Client: An aspartate sits on one of this target's helices, within reach of a nanobody loop. The target is the polymerase nucleotidyl transferase domain-containing protein of Armatimonadetes bacterium CG07_land_8_20_14_0_80_59_28, possibly just one domain of it: MTATEITTVAQRFRDALTENGISVSAIYLFGSHLNGVPHRGSDIDLCVVSKCLGDDDFEDMVIINQIGKKVAAEIEAFPVSEEESKAPLDPFIAHALSKGKRIL

The starting binder is this nanobody: QVQLQESGGGLEQAGDSLRLSCAASGLTSSTVIAGWFRQAPGKEREFVAYILLIVGITYYTNSVKGRFTISRDNAKNTVYLQMNSLKPEDTAVYYCARKEKYGGGTSPEEYAYWGQGTQVTVSS

Computed backbone of the complex, before any changes:
Amino acid sequence: MTATEITTVAQRFRDALTENGISVSAIYLFGSHLNGVPHRGSDIDLCVVSKCLGDDDFEDMVIINQIGKKVAAEIEAFPVSEEESKAPLDPFIAHALSKGKRIL
Amino acid sequence: QVQLQESGGGLEQAGDSLRLSCAASGLTSSTVIAGWFRQAPGKEREFVAYILLIVGITYYTNSVKGRFTISRDNAKNTVYLQMNSLKPEDTAVYYCARKEKYGGGTSPEEYAYWGQGTQVTVSS
């Protein structure tokens, strides 16, 4: 996928999340589509920053990824609270936000 | 405002099935999540299942996965809980609830609108 196609998919994902009552503060792209030449079947790794997320990371992972599947099968989404986006405690999230690119 | 009314509770034997209904009226389009909770005597109200009303995505507590199914009929503003393979541990008053935003969907205190409850009793 091109950078334009990834941004379009992320916009559709944000719209689907918003429709279901999940406001979106930011979306960060990381992983293979950021750091390399993407190929067909590569996951689109996204951190979704939201005021509505962070109470239970497992529940949030299940819900936002099921919404993401309805938009594009390649989406792999990771929930991030606004508080954690400003001061990450989870090393995976910290790495994804520091090495990732905010695309929304 | 949203008003909710549960129905379909009753006395069942272990292994039986029962379907609960929750009819909604009022400003129902303002709500995005519908849930079922239950309360056994002497216990706190606990989460059973919820559904995202627009897309139909569901979430369940572990003890009911594979046995219970939450569904909705948006044309009738009605949410259902199909309860199969009932166990005595499922005995409780079942409440439906709705909320306007995502987040905390397993926590009863996060739901704005509640029904009055319907009793389900499962004997061995």

Consultant: That is the target's Asp60, numbering each chain sequentially, without an antibody scheme. Every structure and binding effect here is computed, and none is measured. Each mutant is built on the running best and compared with it.

Client: The binder's Ala112, in CDR3, has no consistent contact with the target. Is predicted binding preserved, improved or reduced following A112D?

Consultant: Greatly reduced, and the mutant finds no reliable placement. The contacts don't explain this; perhaps the added charge disturbs the loop's own shape.

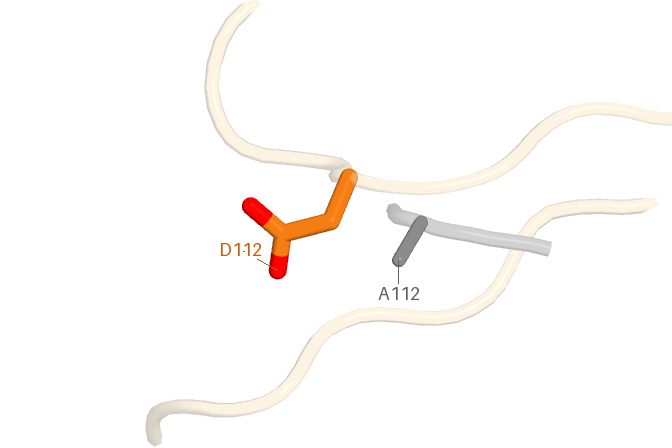
A112D, with the old side chain gray and the new one orange; target residues, blue in close-ups, are too distant to appear here. Throughout, dashed lines are the polar contacts of just the one model drawn; the text counts only contacts that most of the models share.

Client: Ile54, in CDR2, rests against target Glu19. Would you expect I54V to destabilise the complex?

Consultant: No, stability likely stays about the same. The shorter valine only grazes target Glu19 and Asn20, suggesting that this contact contributes little. Isoleucine stays.

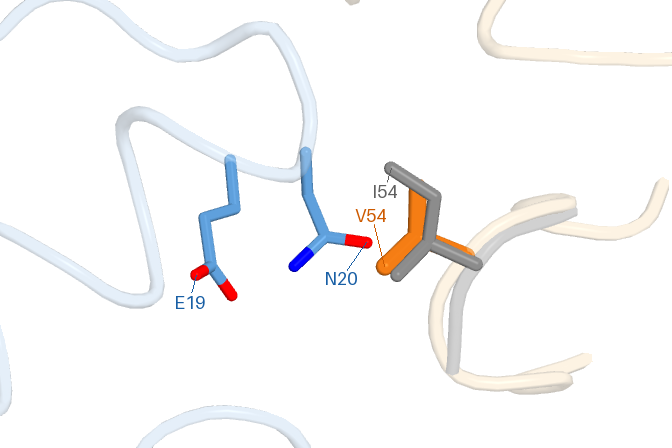
I54V beside target Glu19 and Asn20.

Client: Tyr59, in CDR2, lies against target Glu59 and Val62. Tyr102, in CDR3, contacts target Ile22, Leu53 and Ile63, hydrogen-bonds to Asp60, and pairs backbones with Gly21. True or false: Y59P+Y102I changes predicted binding very little.

Consultant: False; it deteriorates. Pro59 makes no lasting contact, and the binder shifts. Ile102 keeps the hydrophobic neighbours and touches Asp60 without a hydrogen bond, while its backbone now pairs with target Cys52. The binder's Tyr50 loses target Glu59, although its Lys99 gains a salt bridge to target Asp55. This mutant alone cannot apportion blame between the swaps.

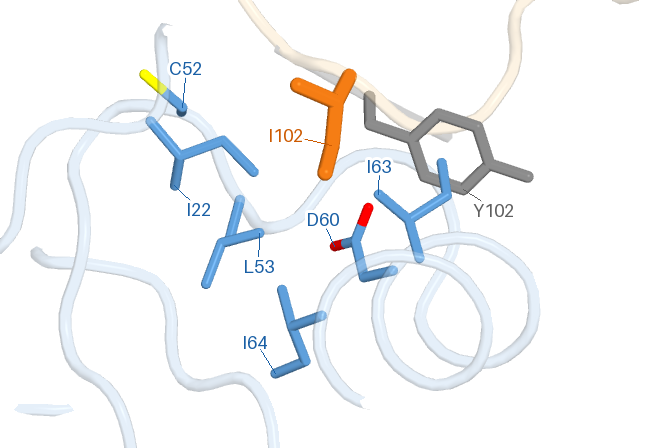
Y102I, with the old binder laid onto the new pose, near target Ile22, Cys52, Leu53, Asp60, Ile63 and Ile64.

Client: Val32, in CDR1, touches target Asn20. How does V32Y affect the prediction?

Consultant: Binding is expected to weaken. Tyrosine reaches target Glu19, Asn20 and Gly21, so broader contact doesn't guarantee a better fit. The ring may be too bulky where this helix turns into a loop.

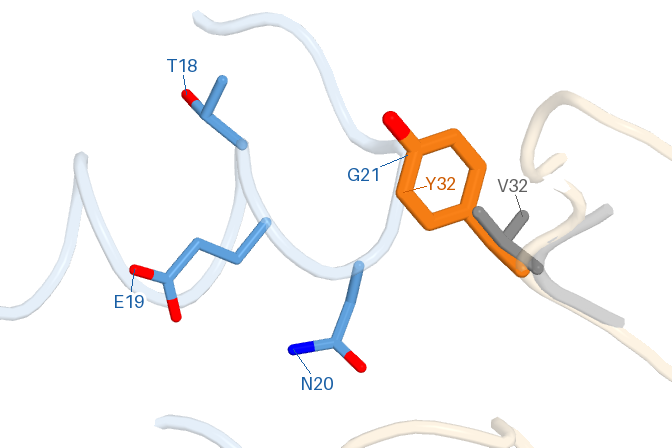
V32Y beside target Thr18, Glu19, Asn20 and Gly21.

Client: Take Tyr102 alone, with its hydrophobic contacts and bonds to target Gly21 and Asp60. Would Y102I destabilise the complex?

Consultant: Yes, that is the prediction. Isoleucine still meets target Ile22, Leu53 and Ile63, but cannot hydrogen-bond to Asp60. The binder again shifts toward Cys52 and Asp55, separating its Tyr50 from target Glu59 and its Val32 from target Asn20. This swap suffices for the shift, so the tyrosine probably helps set the binder's position.

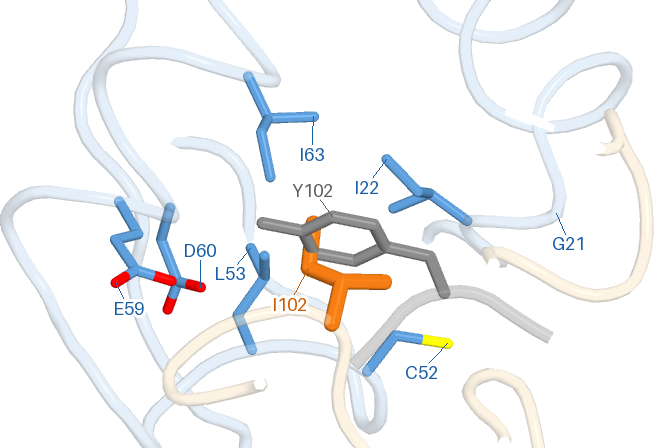
Y102I among target Gly21, Ile22, Cys52, Leu53, Glu59, Asp60 and Ile63.

Client: Leu52, in CDR2, sits against target Asn20, Ile63 and Ile67, while Ser107, in CDR3, has no regular partner. True or false: L52F+S107R makes little difference.

Consultant: False; predicted binding improves, and this becomes the running best. Phe52 touches target Asn20 and Ile63, Arg107 forms a salt bridge with target Asp55, and the binder's Val55 gains a backbone hydrogen bond to Asn20. Both aromatic packing and charge pairing could help, but neither swap can be credited separately.

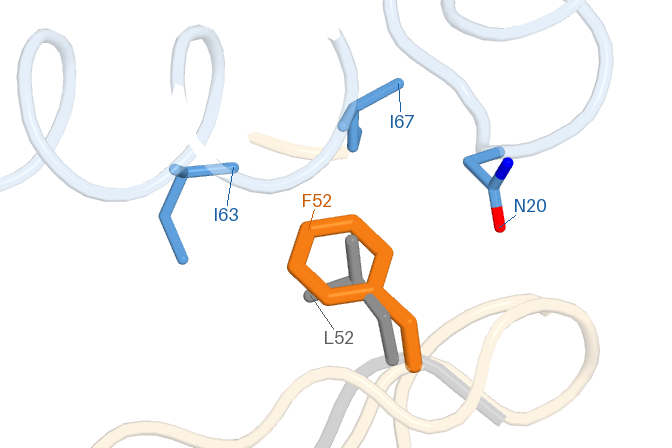
L52F beside target Asn20, Ile63 and Ile67.

Client: Lys101, in CDR3, lies near target Lys51. Is binding preserved, improved or reduced with K101Q?

Consultant: Improved, by prediction, and the swap is carried forward. Gln101 merely brushes target Gly21. The gain probably comes from removing repulsion between positive charges while keeping a polar side chain.

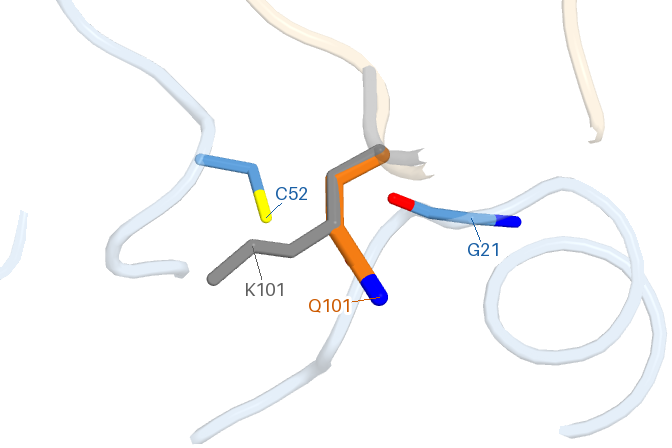
K101Q near target Gly21 and Cys52.

Client: Ile54 still leans on target Glu19. Would you expect I54V to destabilise this version?

Consultant: No, the computed result is about level. Valine keeps the Glu19 contact this time, so isoleucine's extra carbon appears dispensable. The running best is unchanged.

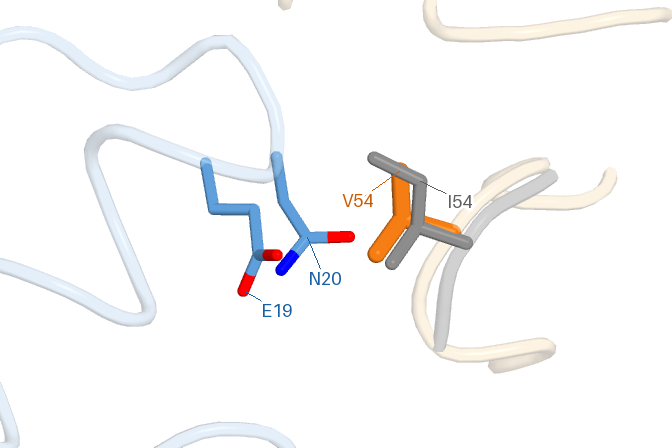
I54V next to target Glu19 and Asn20.

Client: Tyr102 retains its hydrophobic neighbours and bonds to target Gly21 and Asp60, and Gly103 skims target Cys52. True or false: Y102F+G103H hardly alters binding.

Consultant: False; predicted binding deteriorates sharply, leaving no trustworthy arrangement to inspect. The mutant both removes a hydroxyl and adds bulk at a flexible glycine, and either could be responsible.

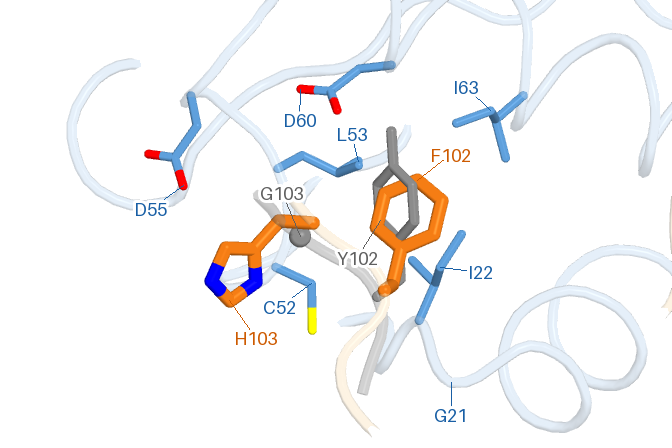
Y102F+G103H near target Gly21, Ile22, Cys52, Leu53, Asp55, Asp60 and Ile63.

Client: Starting from those same Tyr102 contacts, what does Y102F do by itself?

Consultant: It greatly reduces predicted binding, again without a dependable pose. Phenylalanine lacks only the hydroxyl, which points to the hydrogen bond with target Asp60. A carboxylate beside hydrophobic residues may be costly to cover without supplying a donor.

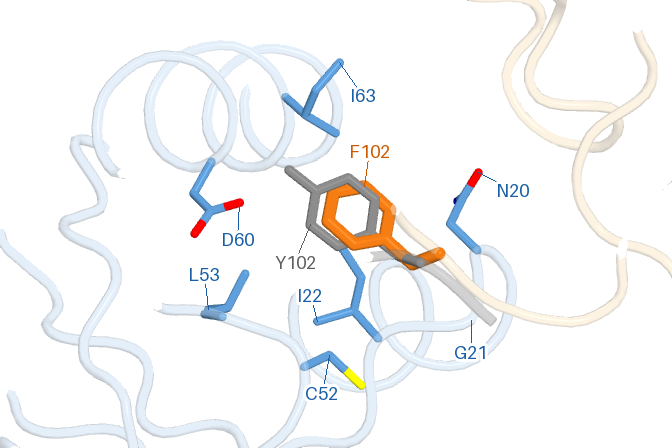
Y102F among target Asn20, Gly21, Ile22, Cys52, Leu53, Asp60 and Ile63.

Client: Would Y102H, replacing the same ring between target Asp60 and the hydrophobic cluster, destabilise the complex?

Consultant: Yes, likely by a lot, and its placement is uncertain. Histidine can donate a hydrogen bond, but it is shorter and more polar. Of the residues tried, apparently only tyrosine both reaches Asp60 with a donor and suits the nonpolar surroundings.

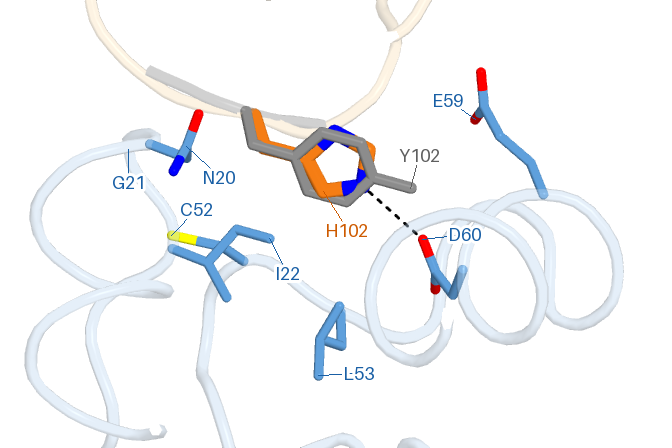
Y102H among target Asn20, Gly21, Ile22, Cys52, Leu53, Glu59 and Asp60.

Client: Thr58, in CDR2, lightly touches target Gln66, as Gly104, in CDR3, does target Asp55. True or false: T58I+G104P leaves binding much as it is.

Consultant: False; the prediction is far worse. Ile58 has no persistent contact, while Pro104 presses against Asp55. The binder's Gly105 gains a backbone hydrogen bond to target Glu59, but its Tyr50 loses target Ile63. Proline may constrain the loop awkwardly, though the two swaps aren't separated.

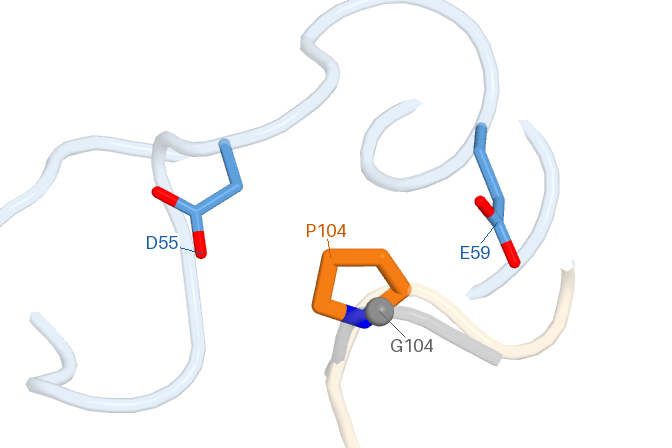
G104P near target Asp55 and Glu59.

Client: Gly105, in CDR3, just grazes target Glu59. Is binding preserved, improved or reduced following G105T?

Consultant: Predicted binding improves, giving a new running best. Threonine also only grazes Glu59, and the binder's Val32 loses a contact with target Gly21. The contacts don't account for the gain; a less floppy loop is one possibility.

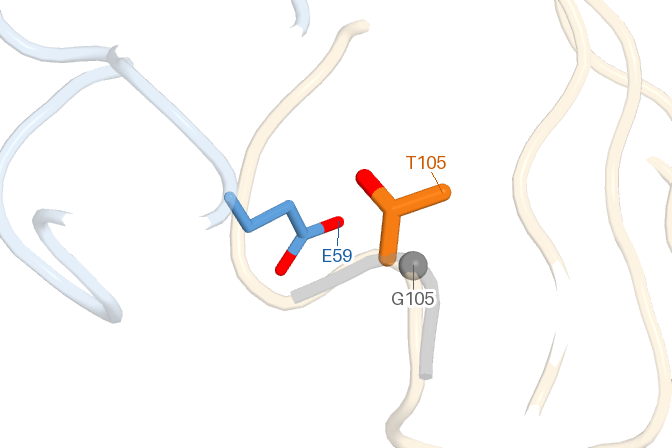
G105T beside target Glu59.

Client: Ile57, in CDR2, nestles against target Gln66, Ile67 and Lys70. Would you expect I57R to destabilise the complex?

Consultant: Yes, severely, and no convincing pose emerges. Arginine probably suits the nonpolar surface of Ile67 poorly, and it would bring a positive charge close to Lys70.

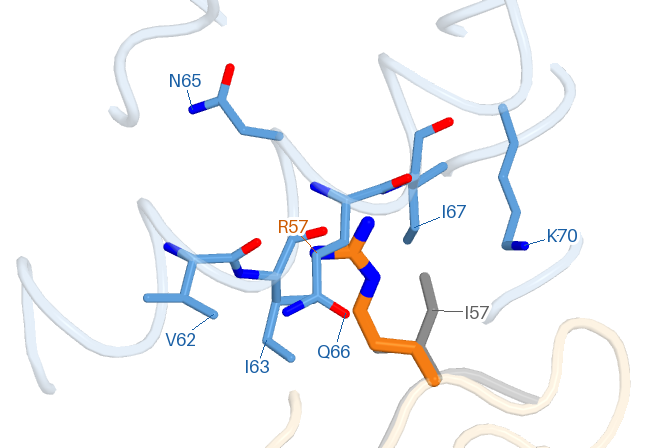
I57R, laid onto the earlier design's pose, near target Val62, Ile63, Asn65, Gln66, Ile67 and Lys70.

Client: Back to Ile54, against target Glu19. True or false: I54H changes predicted binding very little.

Consultant: True. Histidine makes only glancing contact with target Glu19 and Asn20, and the binder's Val55 loses its backbone bond to Asn20 at no evident net cost. This looks like a tolerant edge position. Ile54 stays.

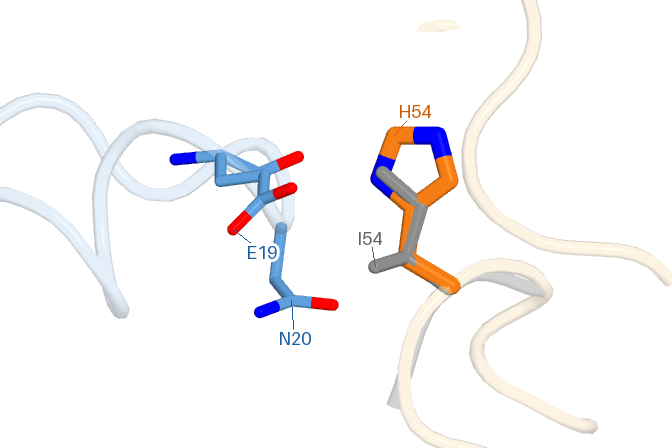
I54H beside target Glu19 and Asn20.

Client: And I57P, where isoleucine meets target Gln66, Ile67 and Lys70?

Consultant: Predicted binding is reduced. Proline keeps Gln66 and Lys70 but misses Ile67, and Val55's backbone bond to target Asn20 disappears. New contacts, from the binder's Phe52 to target Ile22 and its Thr58 backbone to Gln66, don't compensate. As with arginine, losing isoleucine's hydrophobic fit is a plausible cause.

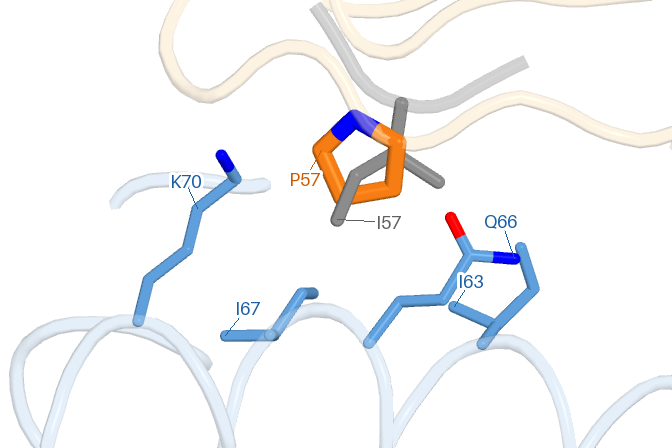
I57P beside target Ile63, Gln66, Ile67 and Lys70.

Client: Phe52 touches target Asn20 and Ile63, and Arg107 pairs with target Asp55. Would reverting both, F52L+R107S, destabilise the complex?

Consultant: No, stability likely stays about the same. Leu52 contacts target Ile67, while the salt bridge and Val55's bond to Asn20 are lost. The binder's Gly104 backbone now bonds to Asp55, and its Tyr102 touches target Cys52, which may compensate. The pair's earlier advantage seems to depend on context, fading with Gln101 and Thr105 present. The running best keeps Phe52 and Arg107.

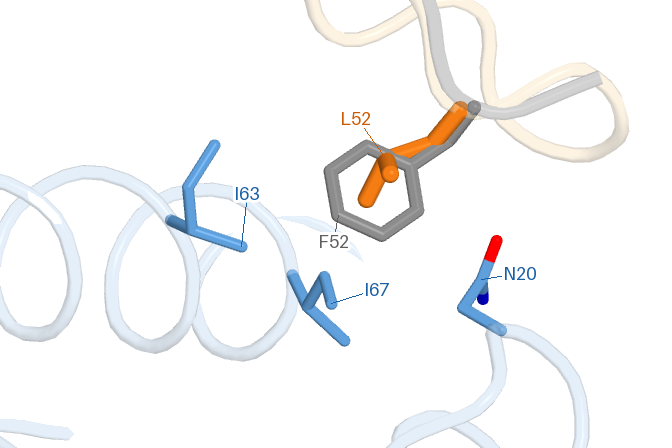
F52L beside target Asn20, Ile63 and Ile67.

Client: Tyr50, in CDR2, hydrogen-bonds to target Glu59 and lies against both it and Ile63. True or false: Y50I has little effect.

Consultant: False; computed binding deteriorates greatly. Ile50 has no stable contact, and the binder's Phe52 and Ile57 lose target Asn20 and Lys70, respectively. Its Tyr59 picks up a hydrogen bond to Glu59 without rescuing the result. Tyr50's reach and hydroxyl probably help seat the whole loop.

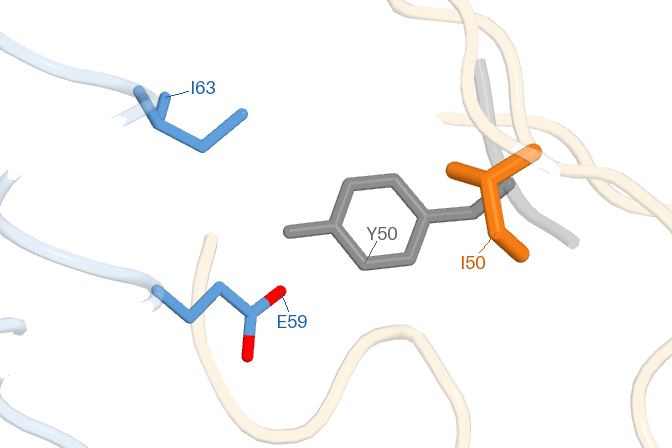
Y50I near target Glu59 and Ile63.

Client: With Phe52 against target Asn20 and Ile63, is binding preserved, improved or reduced following F52I?

Consultant: Reduced, in the prediction. Isoleucine keeps both neighbours, but the binder's Val32 loses Asn20. Leucine is tolerated alongside Ser107, so aromaticity may not be essential; isoleucine's branching close to the backbone may fit less well.

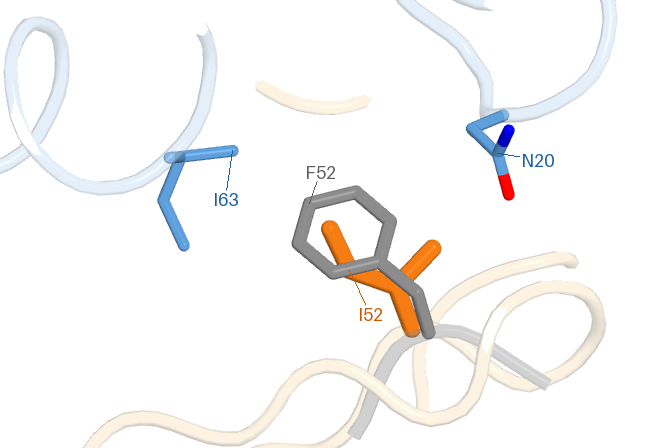
F52I beside target Asn20 and Ile63.

Client: Which design comes out best overall?

Consultant: The one carrying L52F+K101Q+G105T+S107R. It is predicted to bind far better than the start, with a confidently modelled interface: QVQLQESGGGLEQAGDSLRLSCAASGLTSSTVIAGWFRQAPGKEREFVAYIFLIVGITYYTNSVKGRFTISRDNAKNTVYLQMNSLKPEDTAVYYCARKEQYGGTTRPEEYAYWGQGTQVTVSS

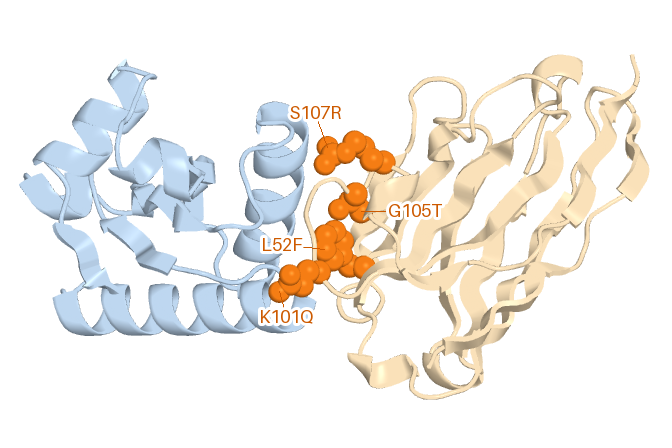
The final complex, with the target pale blue, the binder pale orange and the side chains that differ from the start as orange spheres.

Client: What does this target want from a binder?

Consultant: The predictions favor two tyrosines, each pairing a hydrogen bond to an acid with hydrophobic contact. Binder Tyr102 bonds to target Asp60 and covers Ile22, Leu53 and Ile63, with its backbone held at Gly21. Binder Tyr50 bonds to target Glu59 and also meets Ile63. Around them, the predictions favor isoleucine at binder position 57 against target Ile67, phenylalanine at 52, and a compact valine at 32 beside target Asn20.

In CDR3, they favor neutral glutamine at 101, where lysine lies near target Lys51, and threonine at 105. Arg107 complements target Asp55, though it and Phe52 can revert together with little predicted change. Binder position 54 accepts isoleucine, valine or histidine.

They argue against replacing either of those tyrosines, and against arginine or proline at 57, isoleucine at 52, tyrosine at 32 and the T58I+G104P combination. They also disfavor aspartate at 112, a reminder that a position with no steady target contact can still matter.